# Mutations at the interface of a minibinder and a DUF6950 domain-containing protein

The binder site on this DUF6950 domain-containing protein spans strands bearing aromatic side chains, a partly charged helical face, and loops that mix polar and hydrophobic residues. Every structure and binding effect described here is computed rather than measured.

Target sequence: MAELRMTELLSAFLDEYRIRPWNPGVDVDCCLFLAEWAMVIGHPDPAAHLRGTYSDEAGFREIIIQAGGAVAIVEGCTATINAKRVQQPAPGDIGVIGSPTNIFRQFGAIFDGERWLVRYENSIGPLAATSLAIWRL

Starting binder, 69 residues: MSILSSVKIITFTYPSEKGIKTVRVYKYRTIDDNGDVTDDIKIDWDDDDDDDDDAFFLLLRLIRDPFDQ

Predicted structure:
């Protein structure tokens, strides 16, 4: 996919996704954000196994605990679509950013070409943090 | 080159199992040679141990659009 087309596709996705209400475990939260983007690109749903298994922050916290962190969760998702790990981000890549040691301070993010973008409860916005893992969709 | 044009700091305190903790959210703006403005956010946690706290979810709920002035 051409980089210009990727950037335009991402911009359209972000505009549509940011107005959706927060709905954890269904379609709008800080991790399912990445899965929705993967589907826009053309992949099958990498998070199908997670949908409906939690419905709030406490439920998601349990998923993080059982997996041992957000990197493990996203690795399980990306494996279902054969997305490969990369060392440097490009526009449209997904990743996990945050603390390498505190599993409750790790965030799913999409790289827009300049910054990592995170889905917050009421917005999509940047977050400057250490890249823990990056995948090319 | 980009230069820092402003910094906004939002400080939260929250209870945890180990007592009251602090988190700082830095919103900063840079301007590049073309005059293009970029906003970013950095979070500075009180500590980075295996503490079980609610600050993560609180910040996700309370952070409004970071590009709003």
């Amino acid at each position: 996919m051409a980089e210009l087309r990727m950037t335009e596709l991402l911009s359209a996705f972000l505009d549509e996704y940011r107005i959706r209400p927060w709905n954890p475990g269904v379609d709008v939260d800080c991790c399912l954000f990445l899965a929705e983007w993967a589907m826009v690109i053309g992949h099958p749903d990498p998070a199908a196994h997670l949908r409906g298994t939690y419905s709030d922050e406490a439920g998601f916290r349990e998923i993080i605990i059982q997996a041992g962190g957000a990197v493990a969760i996203v690795e399980g998702c990306t494996a279902t679509i054969n997305a490969k790990r990369v060392q440097q981000p490009a526009p449209g890549d997904i990743g996990v950013i945050g603390s390498p040691t505190n599993i409750f301070r790790q965030f799913g993010a999409i790289f827009d070409g300049e910054r990592w973008l995170v889905r917050y409860e009421n917005s999509i916005g940047p977050l400057a943090a250490t890249s823990l893992a990056i995948w090319r969709l | 080159m980009s230069i820092l044009s402003s910094v906004k700091i939002i400080t939260f305190t929250y209870p945890s199992e180990k007592g009251i903790k602090t988190v700082r959210v830095y919103k900063y703006r840079t301007i590049d040679d073309n005059g293009d403005v970029t906003d970013d956010i950095k979070i500075d946690w009180d500590d980075d141990d295996d503490d079980d706290d609610d600050a993560f979810f609180l910040l996700l709920r309370l952070i409004r659009d970071p590009f709003d002035q």

Each mutant is made from, and compared with, the best design so far, called the reference. Target residues are always labelled as such, and all others belong to the binder.

## The loop after strand 3 and the start of the helix

W45E is expected to weaken binding. It replaces a large aromatic loop residue with an acidic one. Neither this mutant nor the starting design can be placed reliably on the target, so contacts cannot explain the difference. W45 stays.

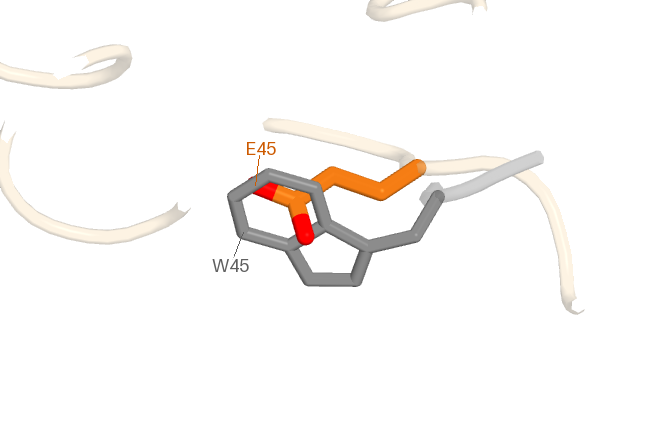
W45E, with the old binder laid onto the new pose and no target residue near enough to draw; close-ups show old side chains in gray, new ones in orange and target residues in blue. Dashes in these pictures mark polar contacts in a single prediction; a bond that most other predictions lack is treated as absent in the text.

Against the target, the D53P form is predicted to perform better than the reference. A defined binding mode appears, with P53 resting against target R61 and F104. Proline removes a charge and restricts the backbone, so it may both steady the start of the helix and suit the neighboring aromatic ring. D53P is carried forward.

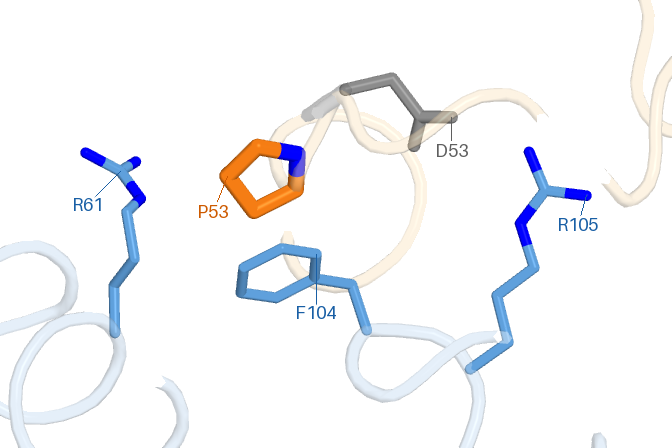
D53P with target R61, F104 and R105.

## Strand 3 and the helix face

For D40Q/I41L, the computed verdict is favorable. Q40 gives up the aspartate's contact with target R115 but hydrogen-bonds to the backbone of target L127 as well as A128. L41, like the isoleucine, lies against target P126 and L127 and pairs its backbone with target A128. Elsewhere, D51 loses its packing against target F104. Better strand pairing may underlie the gain, though neither mutation is isolated. Both enter the reference.

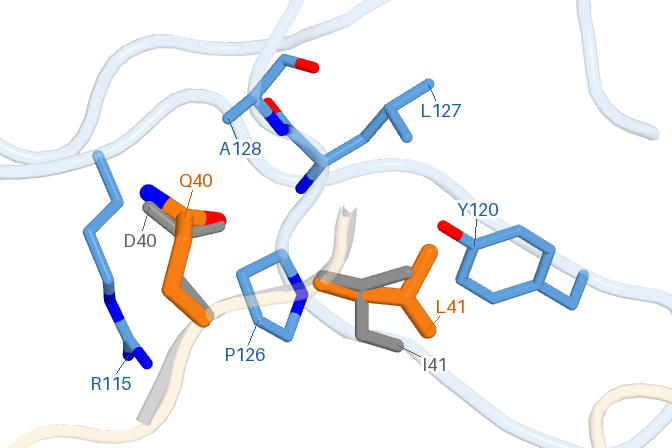
D40Q/I41L with target R115, P126, L127 and A128.

Introducing Q40L/D49S/L60I/I63V is predicted to lower binding. L40 still touches target A128, but its side chain cannot form the glutamine's hydrogen bonds. I60 keeps target F107 and Y120 while trading packing against target C30 for W22 and E121, and contacts at positions 49 and 63 change little. The lost hydrogen bonds or a β-branched residue in the helix could be responsible. The reference stands.

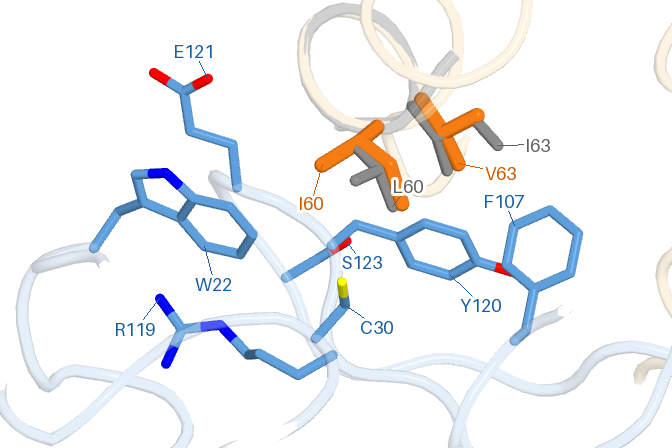
L60I/I63V with target W22, C30, F107, Y120 and E121.

As a result of Y14Q/I43A/L60S, predicted affinity falls sharply, and the binder has no reliable placement. In the reference, I43 contacts target F107 and L127, L60 contacts target C30, F107 and Y120, and Y14 only grazes target R105. Alanine and serine probably leave the hydrophobic patch around target F107 poorly covered. The mutant is dropped.

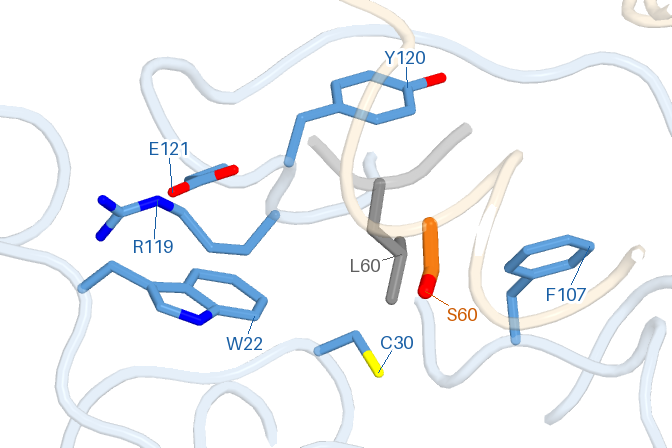
L60S with target C30, F107, Y120 and E121.

F56L/L60R/R64E: a much worse binder in the prediction, with no dependable binding mode. The reference sets F56 against target C30, F104 and F107, L60 on the same patch, and R64 against target N122. Removing an aromatic ring while bringing charge onto this patch plausibly disrupts it, although the charge reversal at position 64 may contribute. None is kept.

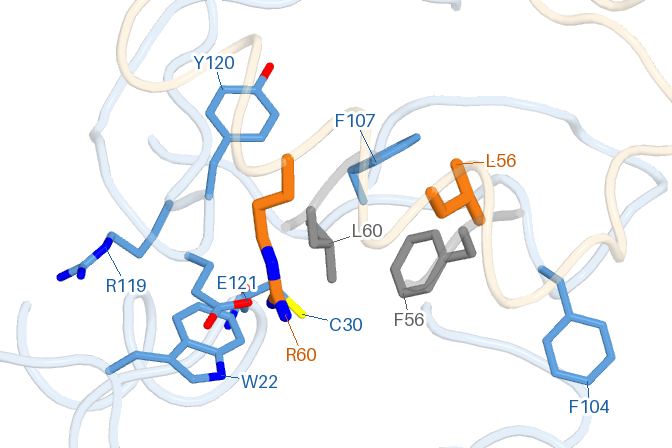
F56L/L60R laid onto the earlier design's pose, with target C30, F104, F107 and Y120.

Q40E/D65N is expected to weaken binding. E40 gains a salt bridge to target R115 but loses the hydrogen bonds to the backbone of target L127 and A128. Nearby, D39 loses its bond to target R115, and L41 exchanges its packing for a backbone bond to target P126. N65 merely brushes target S123. The salt bridge apparently fails to offset the rearranged strand, and the reference is unchanged.

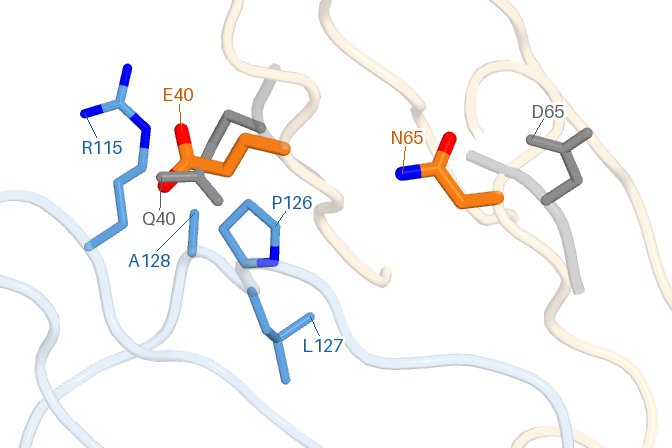
Q40E/D65N with target R115, P126, L127 and A128.

## The flanking loops and their neighbors

The D50L/R61Q form is modelled to perform far worse than the reference, and its position on the target becomes uncertain. In the reference, D50 makes backbone hydrogen bonds with target N102 and R105, while binder R61 forms a salt bridge with target E57 and touches target E121 and N122. Glutamine cannot supply that charge pairing, and leucine may suit the polar loop badly. Their shares are unresolved, and both are discarded.

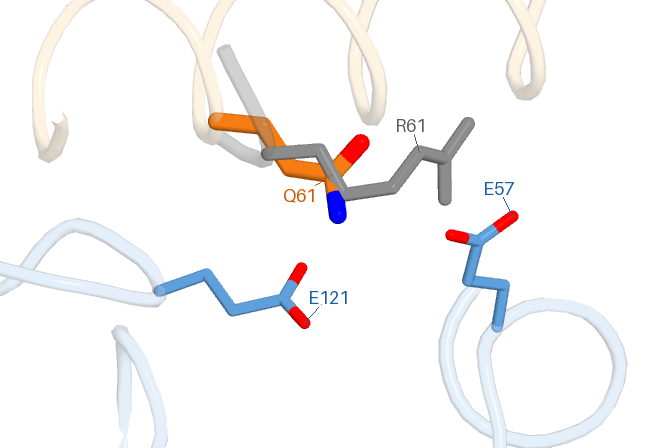
Binder R61Q laid onto the earlier design's pose, with target E57 and E121.

For D51N/L59V/I63V/D65N, the predicted verdict is favorable. V59 reaches target F107, whereas L59 had no lasting contact, and V63 keeps target Y120 while adding a backbone bond to target S123. Position 65, previously unengaged, now hydrogen-bonds with target S123 and I124 and lies against target I124 and G125. N51 remains peripheral. Closer engagement of the helix and tail seems to outweigh the loss of Q40's hydrogen bonds. All four are carried forward, including I63V and D65N, whose effects may depend on the accompanying mutations.

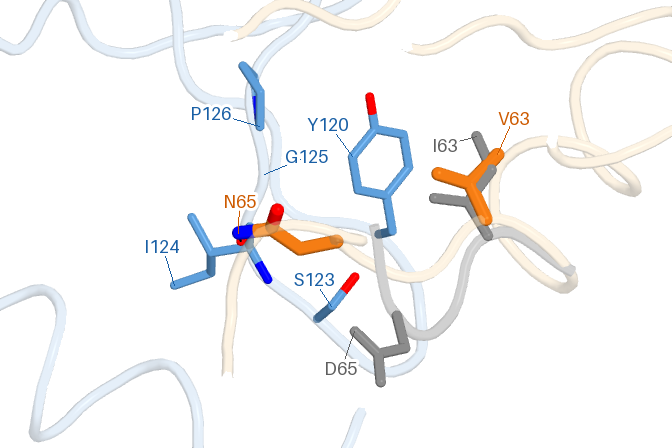
I63V/D65N with target Y120, S123, I124 and G125.

Introducing D50H/R64P lowers computed binding. H50 loses the backbone bonds with target N102 and R105, and P64 loses the arginine's contact with target N122. V63 and N65 also lose their bonds to target S123, suggesting that proline bends the tail unfavorably. Either loop could account for the decline, and the mutant is set aside.

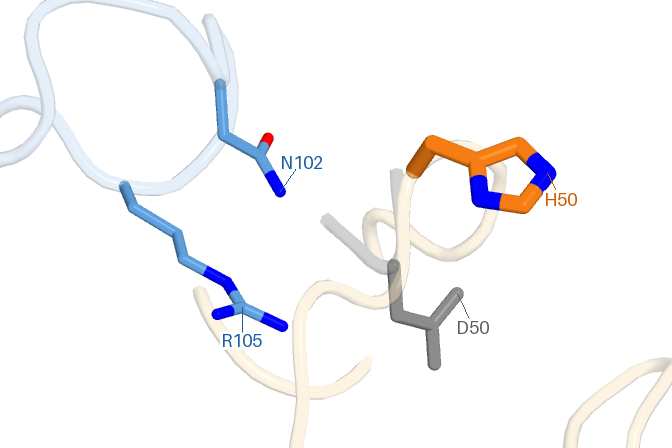
D50H with target N102 and R105.

## The strands, helix and tail

As a result of Q40E alone, predicted affinity decreases. Q40 touches target R115 and A128, whereas E40 keeps only the latter and forms no salt bridge in this background. N65 also slips off target I124. A nearby arginine evidently does not guarantee a useful partner for glutamate, and Q40 stays in the reference.

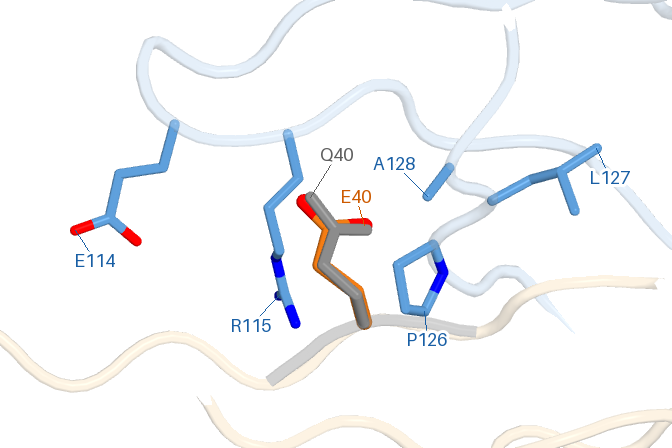
Q40E with target E114, R115 and A128.

Y28I/D68E: a better predicted binder. I28 only skims target A128, which the tyrosine pressed against, and E68 preserves the salt bridge to target R18. L41 exchanges packing for a backbone bond with target P126. These modest changes do not clearly explain the gain. Both mutations join the reference.

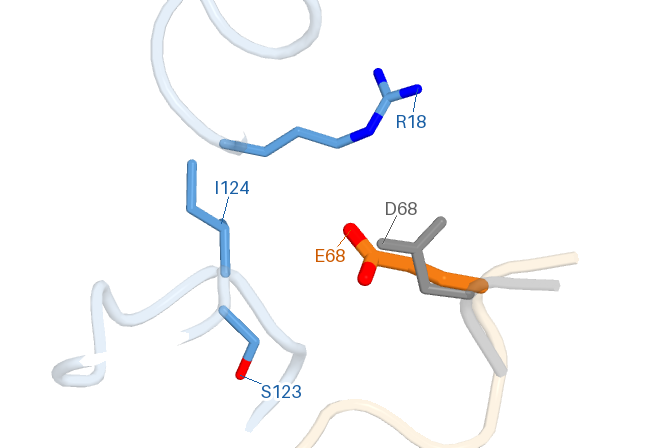
D68E with target R18, S123 and I124.

D39E/W45Q/L60D/R61N is expected to weaken binding greatly, and no trustworthy complex emerges. The mutations remove the W45 ring from target R105 and F107, the L60 side chain from target W22, C30 and F107, and the positive partner of target E57. They also alter D39, which has a backbone bond with target R115. Losing hydrophobic and ionic contacts together is the likely cause, and the reference is retained.

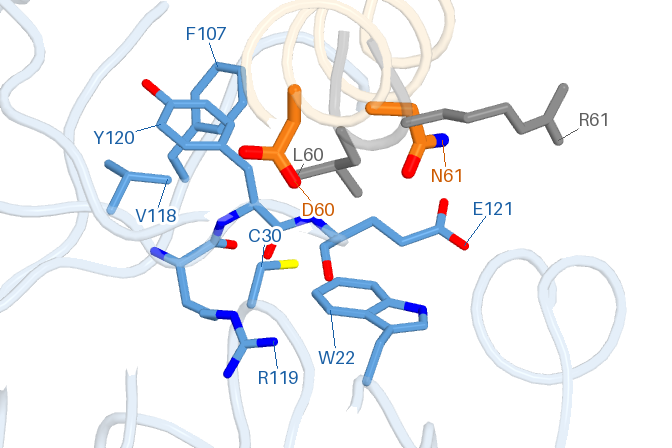
L60D/R61N laid onto the earlier design's pose, with target W22, C30, F107 and E121.

Looking at T38I/Q40D/D48E, the modelled verdict is favorable. I38 stays against target E114 and R115 without the threonine's hydrogen bond. D40 restores the bonds to the backbone of target L127 and A128, E48 keeps the backbone bond with target N102, and Y14 gains a hydrogen bond to target R105. Aspartate may fit position 40 better than the longer glutamate, but its contribution is not isolated. All three are carried forward.

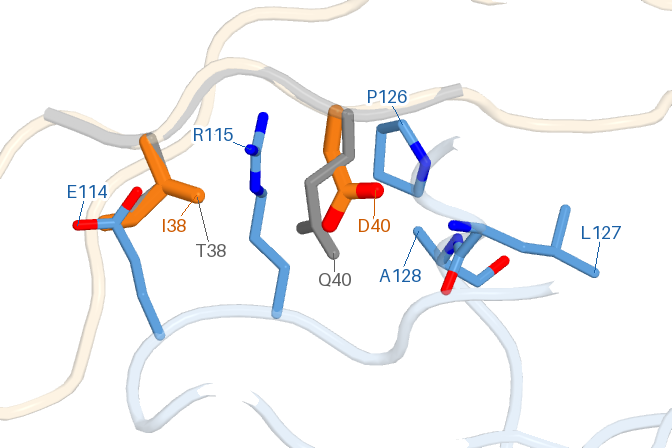
T38I/Q40D with target E114, R115, L127 and A128.

Introducing I38H/D40M/D50G/N65Y is predicted to reduce binding. H38 gains a hydrogen bond to target E114, but M40 loses those to target L127 and A128, G50 loses the bond to target R105, and Y65 loses the bond to target I124. M40 and Y65 both reach target P126, yet this added packing seems a poor substitute for polar contacts. The mutant is not adopted.

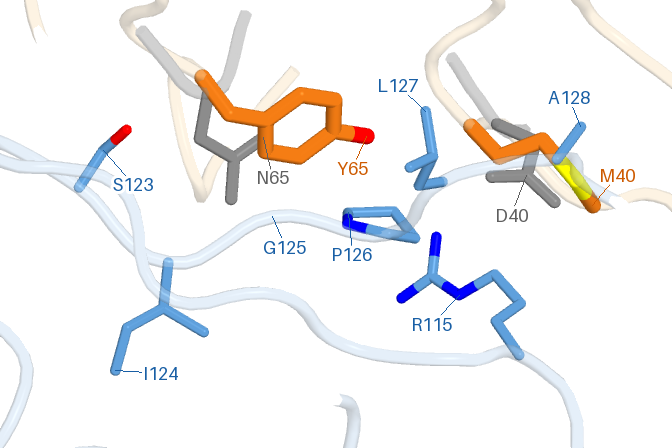
D40M/N65Y with target R115, I124, P126, L127 and A128.

As a result of L60R/N65R, computed affinity decreases. The binder stays in place, and R60 keeps the leucine's contacts with target C30, F107 and E121, presumably packing through its aliphatic stem. R65 loses the asparagine's hold on target S123 through G125, and I43 leaves target F107. Arginine can thus be accommodated at position 60 in this model, and the cost may lie partly in the tail. Neither mutation is kept.

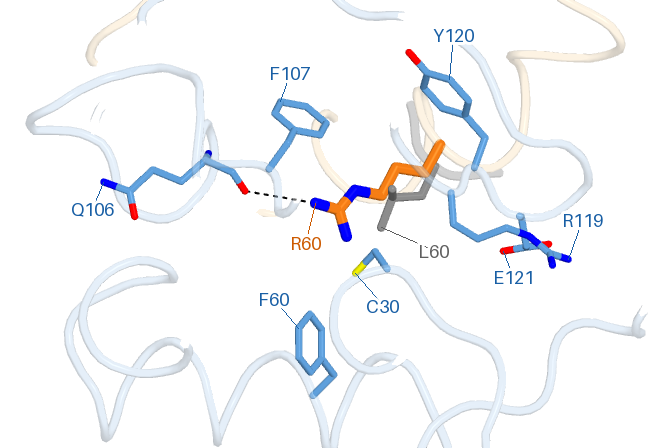
L60R with target C30, F107, Y120 and E121.

F57Y/L60D: a far worse binder by prediction, with a shifted placement. F57 contacts target E57, F60 and R61, of which Y57 keeps only the last. D60 leaves target C30 and F107 and sits near the like-charged target E57, while I43 and W45 also lose target F107. The cost of burying a carboxylate is a likely cause, though the tyrosine hydroxyl may add to it. The reference stands.

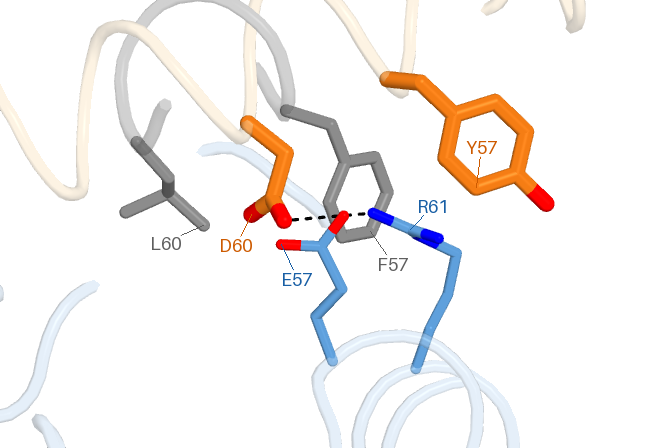
F57Y/L60D, with the old binder laid onto the new pose, beside target E57 and R61.

D40S/F67L/E68N is expected to weaken binding. S40 keeps a hydrogen bond to target A128 but loses target R115 and L127. L67 touches target P126 as the phenylalanine does, while neutral N68 loses the salt bridge to target R18, and N65 releases target I124. Weaker polar anchoring of both strand and tail probably explains the result, and the mutant is dropped.

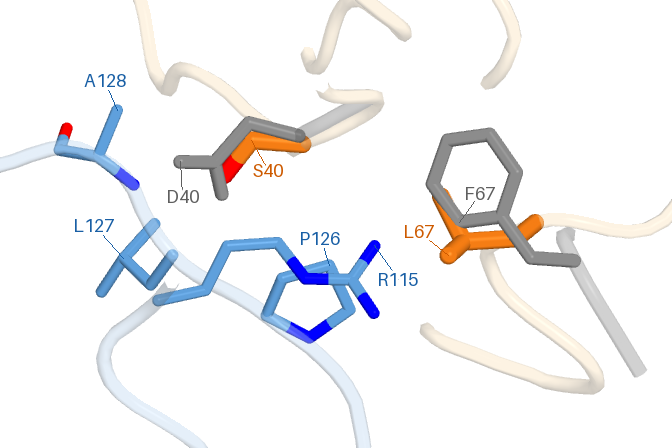
D40S/F67L with target R115, P126, L127 and A128.

## The whole interface

The best design overall is the reference established by T38I/Q40D/D48E. It differs from the start by Y28I/T38I/I41L/D48E/D51N/D53P/L59V/I63V/D65N/D68E, with position 40 back at aspartate. It is predicted to bind far better than the start, through a confidently modelled interface.

Final binder: MSILSSVKIITFTYPSEKGIKTVRVYKIRTIDDNGDVIDDLKIDWDDEDDNDPDAFFLVLRLVRNPFEQ

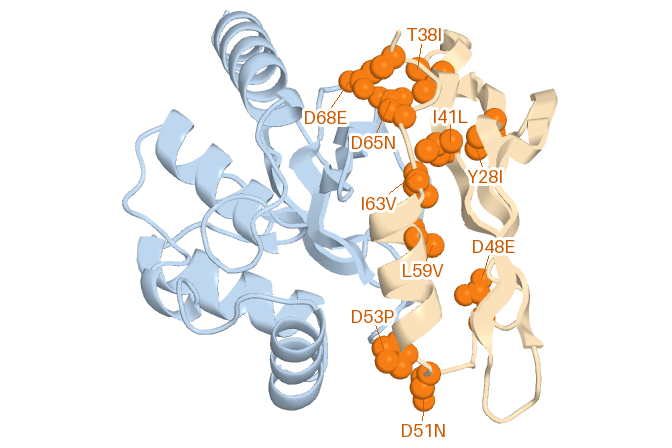
The final complex, with the target in pale blue, the binder in pale orange and side chains that differ from the start as orange spheres.

The predictions favor a hydrophobic center in which I43, W45, F56, V59 and L60 surround target F107, with F57 against the target helix. Proline at position 53, beside target R61 and F104, is the only gain traced to a single mutation. Most other preferences are inferred from combined changes.

Around that center, the predictions favor well-placed polar contacts. On strand 3, D40 and the backbone of hydrophobic L41 engage the target backbone around A128. E48 and D50 hold the loop near target N102, and a small amide at position 65 ties the tail to target S123 and I124. Binder R61 supplies positive charge for target E57 and E121, while an acidic residue at position 68 pairs with target R18.

The same predictions argue against small polar or charged residues in the center, especially aspartate at position 60, and against glutamate or hydrophobic residues at position 40. Designs that replace D50, neutralize binder R61, or put proline at position 64 or a bulky residue at position 65 are also expected to bind less well.